# Shaping a minibinder for ribonuclease Sa

We start with a 77-residue minibinder, two helices joined by a loop, lying against a mostly loop-built surface of bacterial guanyl-specific ribonuclease Sa. All structures and binding effects here are predictions; nothing has been measured.

Our target: MKVKFITRFFLFFATFLLSYNAFAFDSGALGVVSVNDLPREAQQTIAMIRQGGPFPYDKDGSVFGNYEKVLPQQKRGYYREYTVKTPRARNRGARRIITGGEKSKPREYYYTADHYRSFKRVME

Our starting binder: SLEELERKYRKDMAWHRYRLYRFYRRYQRAVNGEDEDPDQPFDFEEGKDELQDLAELRDLINDRFREELEEILAAAQ

This is the structural model for those sequences.
């Protein structure tokens, strides 16, 4: 019974959804969040980053491309991603910390709870 | 409610479709030699990683929809 043509049909509908992005509400300004207001798991991730690991997820420390340009534009390799544990999740979940700067000494931290859709700058 | 759940699912899937479209445009421009950002040229290995991230996003959306639907149906018993 069926078919993998649903994917091709789905891609044709993506063209009609371009009108939705005309109302993108991305401002140039990111929100902020205090480190103390982050979920405990995000605070633990920041602590792991500061001590250089070990990290529980294979993608931890990978380059984050920022291809949607939600974060300020920087050279490739400036941003790296780390998975924040989502309690009871069977997968990596949607929570991430993104660092900016040098891998061993990040200058900036950003938090997303929605799988890179939006970020808040973490303030200490 | 079921109406709120369906609206959220549609919004989340629209976001996923938009991200796929954006990826496809970047891929097509790179293949055609029209890469628009010389400081971040398209890297095909990172492209594979990005497709995996988009598959994760779809799975997250479907898992959340299924879980919330099950809760609504259980509460209606």
């Amino acid at each position: 019974m069926k078919v993998k043509f649903i994917t091709r049909f789905f891609l044709f509908f993506a063209t009609f959804l371009l009108s939705y992005n005309a109302f993108a509400f991305d401002s140039g300004a990111l929100g902020v969040v205090s480190v103390n207001d982050l979920p405990r798991e995000a605070q633990q991730t920041i602590a792991m980053i500061r001590q250089g690991g070990p990290f529980p997820y294979d993608k931890d420390g990978s380059v984050f491309g920022n291809y949607e340009k939600v974060l300020p534009q920087q050279k490739r390799g400036y941003y790296r991603e780390y998975t924040v544990k989502t309690p009871r999740a069977r997968n990596r979940g949607a929570r991430r910390i993104i660092t900016g700067g040098e891998k061993s000494k990040p200058r900036e931290y950003y938090y997303t709870a929605d799988h890179y859709r939006s970020f808040k700058r973490v303030m200490e | 409610s079921l109406e709120e759940l369906e609206r959220k699912y549609r919004k989340d899937m629209a976001w996923h479709r938009y991200r796929l479209y954006r990826f496809y445009r970047r891929y097509q421009r790179a293949v055609n030699g029209e890469d628009e950002d010389p400081d971040q040229p398209f890297d095909f290995e990172e492209g594979k990683d990005e497709l995996q991230d988009l598959a994760e996003l779809r799975d997250l959306i479907n898992d959340r929809f299924r879980e919330e639907l099950e809760e609504i149906l259980a509460a209606a018993q």

The fit is largely electrostatic. On the binder's first helix, Arg19 and Arg22 pair with target Glu68, while Asp12 and Trp15 meet target Arg117. Acidic residues on the binder's loop and second helix face target Lys59, Arg76, Arg90, Arg92 and Arg96. Amid these charges, binder Leu57 and Leu60 rest against target His115.

Each round changes the parent sequence, meaning the best design so far.

## Round 1: D43A, E56R

The predicted outcome of D43A with E56R is a large loss of binding. In the parent, loop residue Asp43 pairs with target Arg76, and second-helix Glu56 with target Arg92 and Arg96. The variant has no reliable pose, plausibly because we have removed one attraction and turned another into repulsion. We keep the parent.

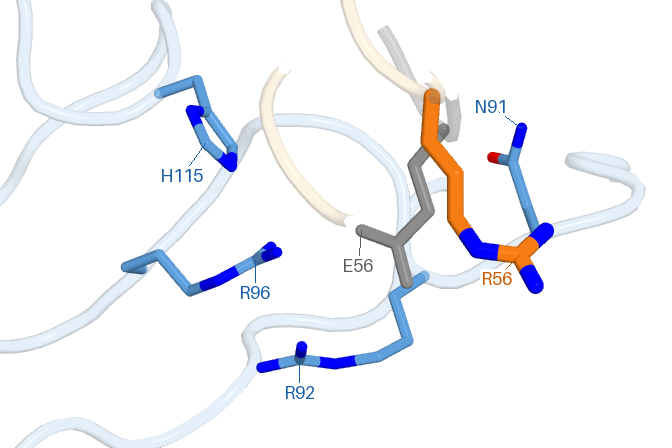
Here is E56R, old side chain gray and new one orange, with target Asn91, Arg92, Arg96 and His115 in blue. These views use one predicted model apiece and draw its polar contacts as dashes; some don't hold up in repeat predictions, and the text doesn't count them.

## Round 2: D12F, D49L, D53F

As for D12F, D49L and D53F, the binder ends up binding far worse in the prediction. Binder Asp12 pairs with target Arg117 and, on the second helix, Asp53 pairs with target Lys59 and Arg92; binder Asp49 only grazes that lysine. Hydrophobic replacements cannot make salt bridges, which may be why no convincing pose emerges. The parent stays.

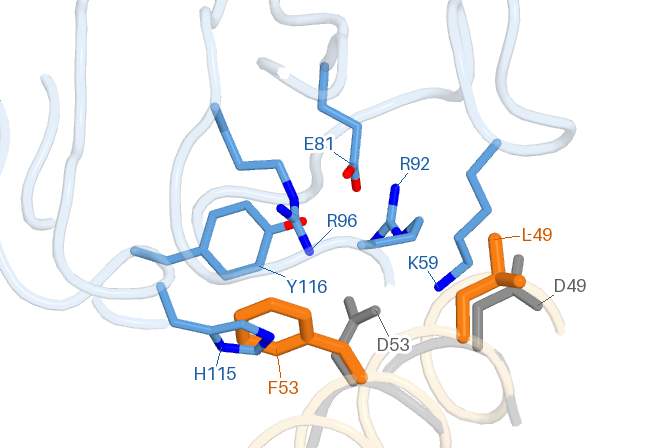
D53F and D49L are laid onto the earlier pose, near target Lys59, Arg92 and Arg96.

## Round 3: R19L, Y24L, L60D

Adding R19L, Y24L and L60D should make binding weaker. Leucine cannot keep binder Arg19's salt bridge to target Glu68, and aspartate puts charge where binder Leu60 covers target Gly93, Ala94 and His115. Binder Tyr24, on the first helix, has no lasting contact. With three changes and an uncertain pose, we cannot assign blame, and we keep none.

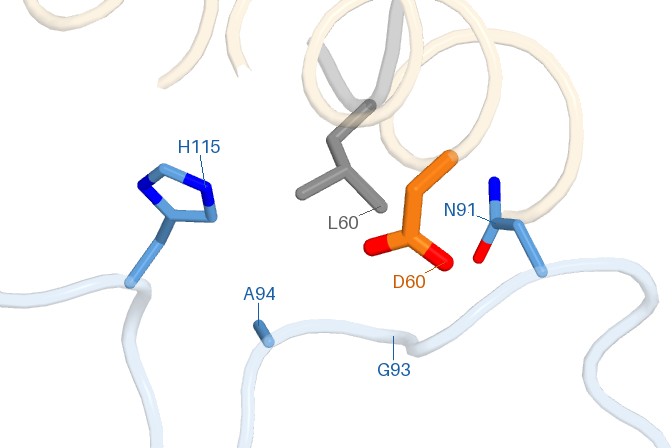
L60D appears with target Asn91, Gly93, Ala94 and His115.

## Round 4: W15T, Y18H, L57T

The computed outcome of W15T, Y18H and L57T is a loss of binding. The binder's first helix gives up Trp15's packing against target Arg117 and Tyr18's light touch on target Glu68. In a shifted pose, binder Thr57 hydrogen-bonds to target His115, and binder Asp53 meets target Tyr116. These gains apparently cannot repay the lost packing, so the parent stands.

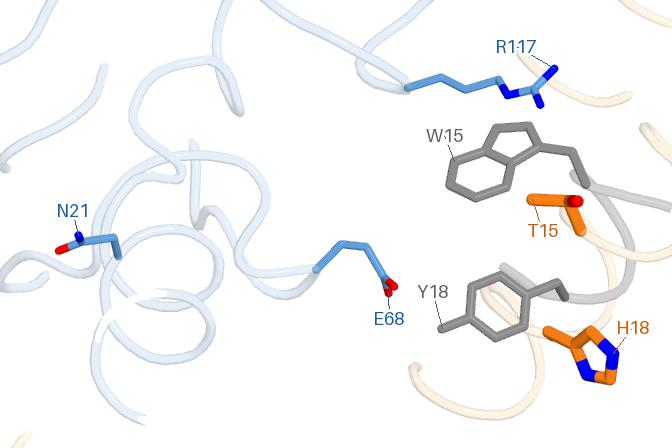
W15T and Y18H appear with target Asn21, Glu68 and Arg117.

## Round 5: K11E, D35E, L57Y

With K11E, D35E and L57Y, the binder ends up with far better predicted binding. Binder Tyr57 keeps leucine's contact with target His115 and also reaches target Ala94. The pose shifts, and binder Trp15 gains packing against target Glu68 and Tyr116, plus a hydrogen bond to the His115 backbone, although binder Asp12 and Arg22 lose salt bridges.

Binder position 11, on the first helix, still just brushes target Arg117, and loop position 35 stays free. The larger aromatic ring is therefore the likeliest cause, though it is not tested alone. All three changes enter the parent sequence.

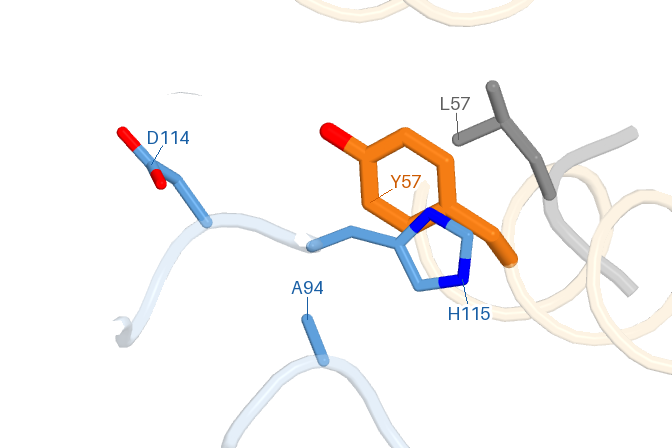
L57Y appears with target Ala94, Asp114 and His115.

## Round 6: Q40R

Adding Q40R should make binding much weaker. In the binder's loop, Gln40 lies against target Arg76, whereas arginine bonds to the backbone of target Gly65. The binder shifts, regaining some salt bridges, but its Trp15 loses hold of target His115 and Tyr116, and its Tyr18 leaves target Phe25. Those aromatic contacts seem to be worth more. We keep glutamine.

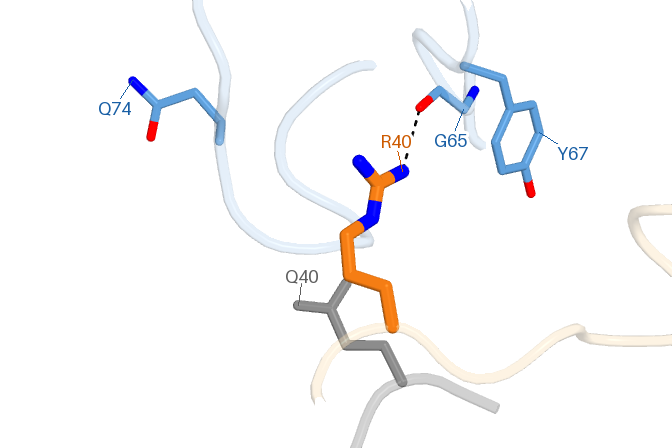
Q40R is shown with target Gly65, Tyr67 and Gln74, the old binder laid onto the new pose.

## Round 7: R19E

The expected outcome of R19E is a loss of binding. Binder Arg19 pairs with target Glu68 and also contacts target His115 and Tyr116. Glutamate instead finds target Tyr67 and Lys69 in a different pose, perhaps repelled by Glu68. We drop this change.

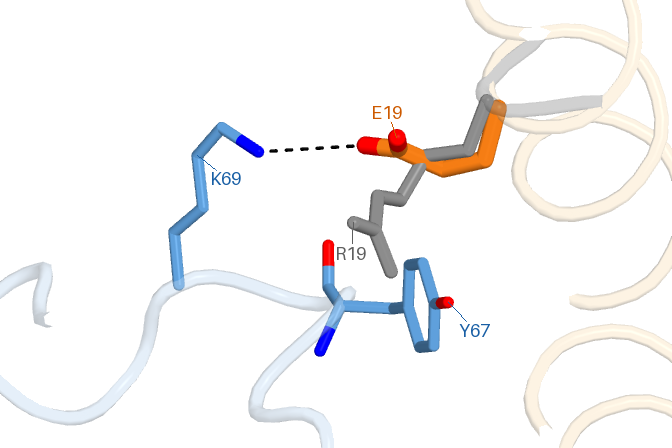
R19E is shown with target Tyr67 and Lys69, the old binder laid onto the new pose.

## Round 8: E6L, R19L

As for E6L with R19L, the binder is predicted to end up binding better. Position 6, early in its first helix, makes no stable contact either way. Binder Leu19 gives up arginine's polar bonds and simply leans on target Glu68, while binder Arg22 recovers its salt bridge there. One arginine may be enough for that glutamate.

Both changes carry forward. Notice that R19L also featured in round 3, with different companions and another parent: a group's result need not hold for each member.

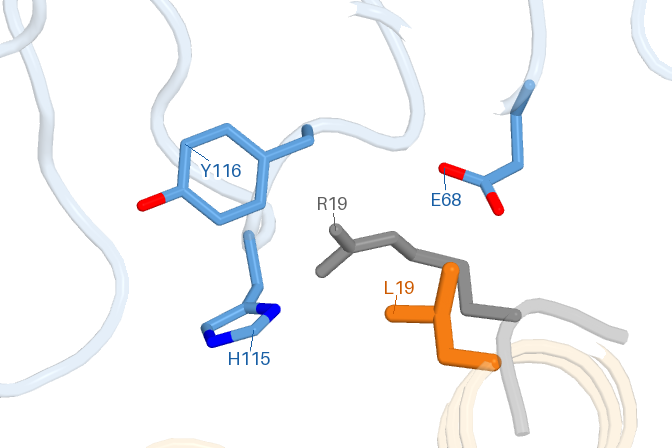
R19L appears with target Glu68, His115 and Tyr116.

## Round 9: R26V, E46F

Adding R26V and E46F should weaken binding. On the binder's first helix, short Val26 loses arginine's packing against target Tyr67. On the second, Phe46 finds no partner where glutamate skimmed target Arg76. Nearby contacts rearrange, and binder Leu19 comes off target Glu68. Side-chain reach may matter here; we keep the parent.

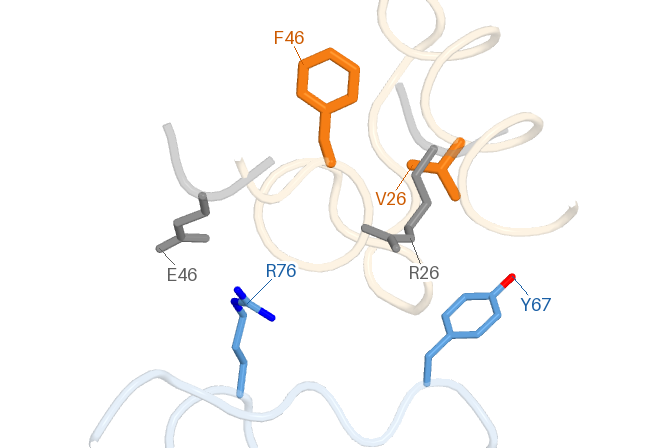
R26V and E46F appear with target Tyr67 and Arg76.

## Round 10: R64E

The modelled outcome of R64E is no real change in binding. Neither side chain at this second-helix position steadily engages the target, which probably explains why even a charge reversal is tolerated. Arginine stays.

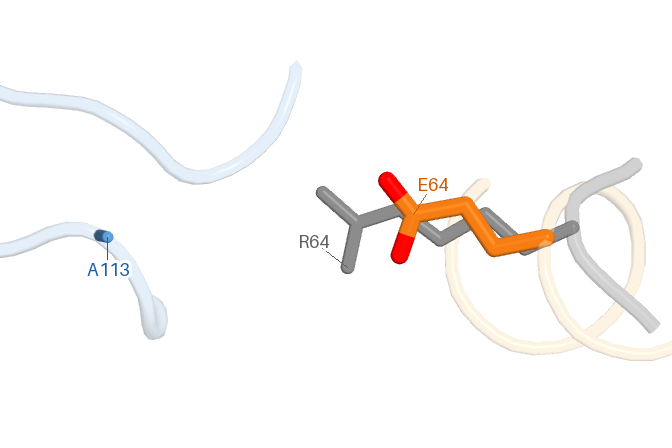
R64E appears with target Ala113.

## Round 11: R22Y

With R22Y, the binder ends up binding worse in the model. Binder Tyr22 preserves the hydrogen bond to the backbone of target Tyr67 and adds packing, but cannot form the salt bridge to target Glu68, which now also has binder Glu50 nearby. This single change suggests that the site needs its positive charge, and we retain it.

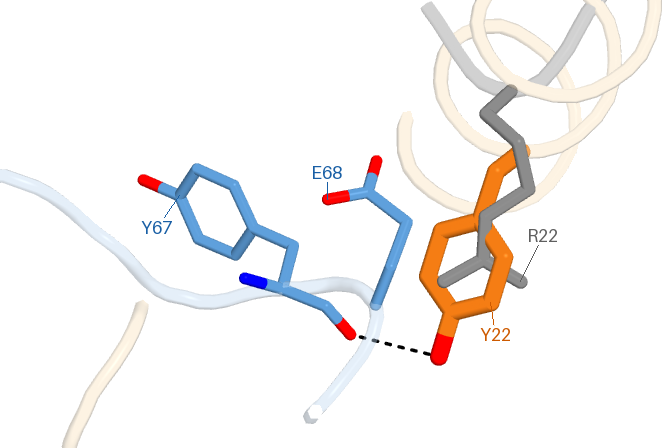
R22Y appears with target Tyr67 and Glu68.

## Round 12: E11D, L19K, R26I

Adding E11D, L19K and R26I should make binding far weaker. Binder positions 11 and 26 keep similar contacts, and Lys19 adds hydrogen bonds to target His115. But the pose shifts, breaking the salt bridges from binder Arg22 to target Glu68 and from binder Asp49 to target Lys59. A positive residue at 19 may again compete with its neighbour Arg22. The parent stands.

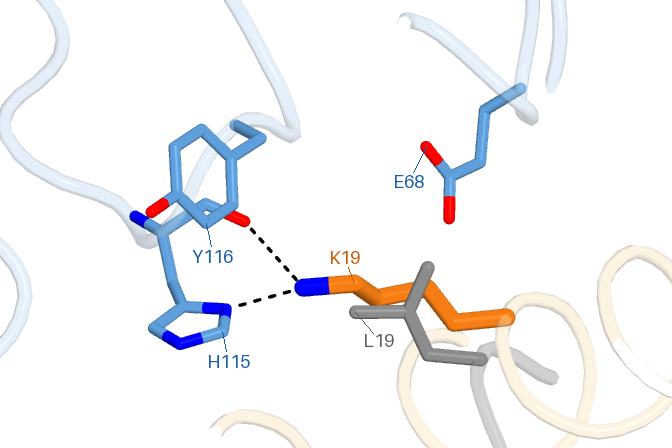
L19K appears with target Glu68, His115 and Tyr116.

## Round 13: Y18E, R26Y, L60V

The predicted outcome of Y18E, R26Y and L60V is a large loss of binding. Each new residue finds a partner: binder Glu18 meets target Phe25, binder Tyr26 stays on target Tyr67, and binder Val60 trades target Ala94 for Asn91. Yet the pose moves, and binder Arg22 loses its salt bridge. That may contribute, but we cannot separate the changes, and none is kept.

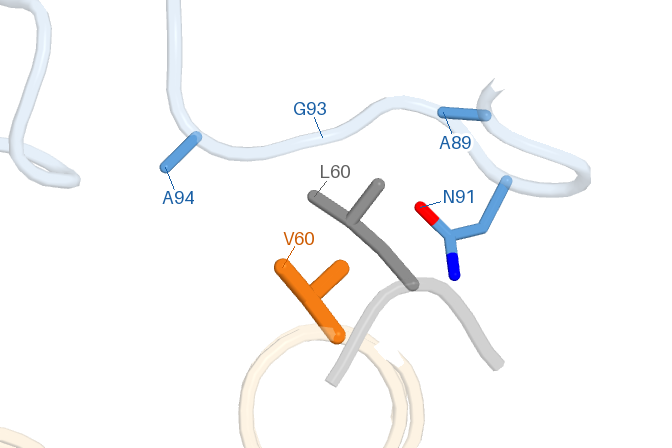
L60V appears with target Ala89, Asn91, Gly93 and Ala94.

## Round 14: L60Y

As for L60Y, we expect the binder to end up binding better. Binder Tyr60 covers target Gly93 and Ala94, as leucine does, and extends to target Thr86 and Ala89. These small loop residues plausibly leave room for a broad ring to settle. This change comes alone, so it earns the credit and joins the parent sequence.

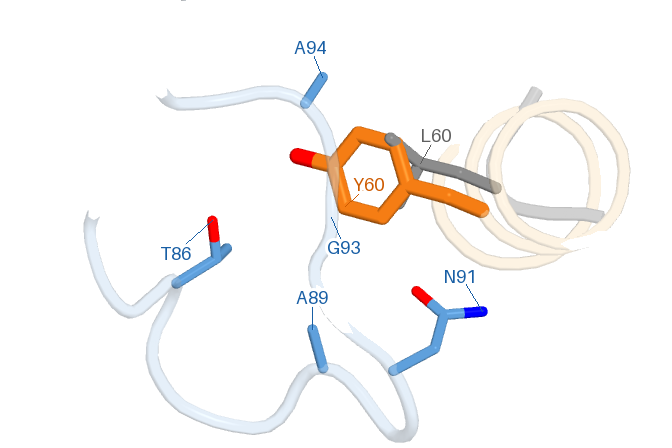
L60Y appears with target Thr86, Ala89, Gly93 and Ala94.

## Round 15: E4A, N32R, Y60D

Adding E4A, N32R and Y60D should loosen binding. First-helix positions 4 and 32 have no regular target partner before or after. Binder Asp60 retains only target Gly93 from the patch that tyrosine covers, so lost packing is the likely cost. We keep the parent.

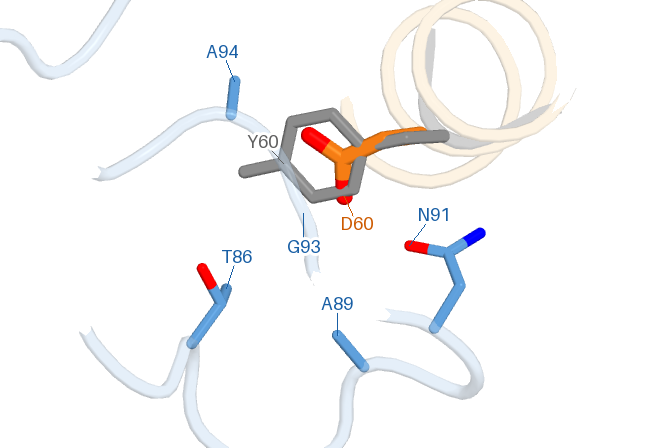
Y60D appears with target Thr86, Ala89, Gly93 and Ala94.

## Round 16: L19N, R22T, E56N

The computed outcome of L19N, R22T and E56N is a steep loss of binding. In the parent, Leu19 and Arg22 hold target Glu68, while Glu56 lies against target Asn91. The variant cannot be placed with confidence, perhaps because both helices lose support together. We set it aside.

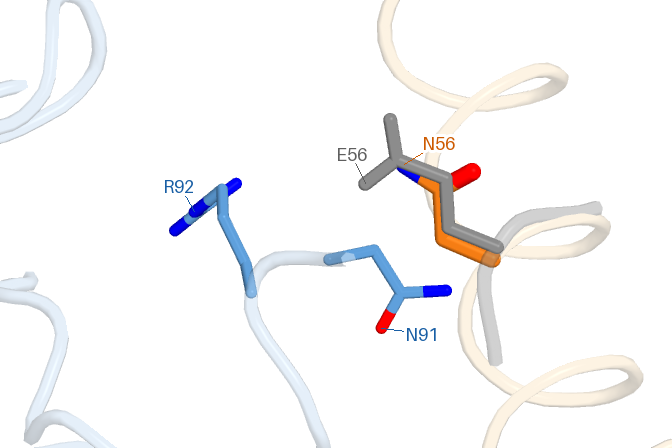
E56N is laid onto the earlier pose, beside target Asn91 and Arg92.

## Round 17: E46T, Y57H, Y60R

With E46T, Y57H and Y60R, predicted binding ends up far worse. Binder Thr46 loses glutamate's salt bridge to target Arg76. In a different pose, binder His57 meets target Tyr67 and Glu68, and binder Arg60 pairs with target Glu81. Both have left the patch around target Ala94, suggesting that the tyrosines help position this helix. The parent stays.

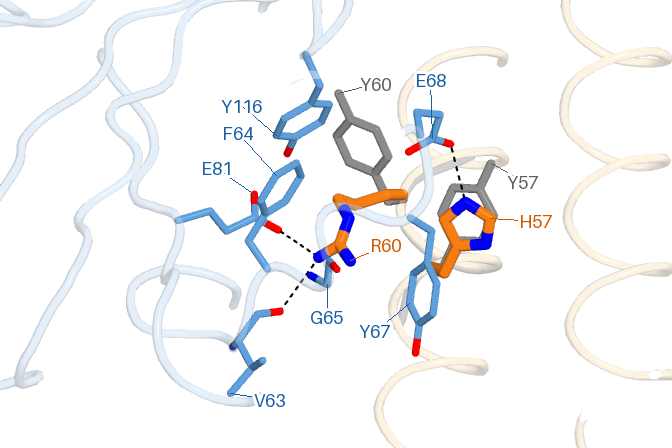
Y60R and Y57H are shown with target Phe64, Tyr67, Glu68, Glu81 and Tyr116, the old binder laid onto the new pose.

## What this target wants

Our best design comes from round 14 and carries E6L, K11E, R19L, D35E, L57Y and L60Y. It is predicted to bind far better than the start, with a confidently modelled interface.

Its sequence: SLEELLRKYREDMAWHRYLLYRFYRRYQRAVNGEEEDPDQPFDFEEGKDELQDLAEYRDYINDRFREELEEILAAAQ

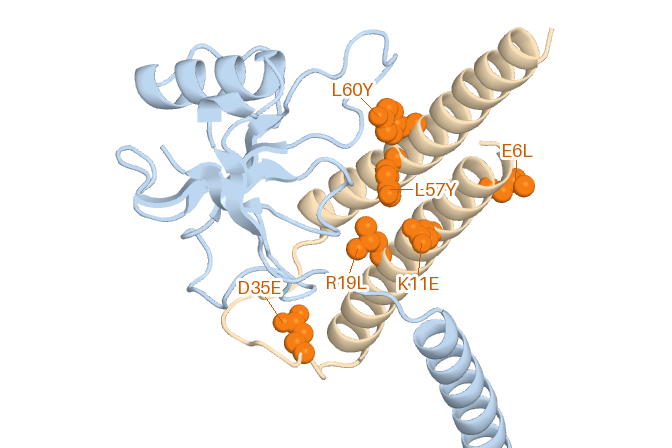
The whole final complex shows the target in pale blue, the binder in pale orange and the changed side chains as orange spheres.

The predictions favor aromatic packing supported by well-placed charges. On the binder's second helix, that means Tyr57 against target Ala94 and His115, and Tyr60 across the small residues from target Thr86 to Ala94. On the first, they favor Trp15 against target Tyr116 and Arg117, neutral Leu19 beside positive Arg22 at target Glu68, and long Arg26 on target Tyr67. In the loop, Gln40 is preferred to arginine.

Acidic binder residues 46, 53 and 63 complement the target's arginines in the final model. The clearest evidence concerns binder positions 19, 22, 40 and 60, each changed alone at least once; the other preferences rest on grouped changes or modelled contacts.

The predictions argue against shrinking the aromatic anchors, putting charge at binder positions 19 or 60, neutralizing binder Arg22, or stripping acids that face the target's basic residues. And a new contact deserves caution whenever it costs the binder those it already has.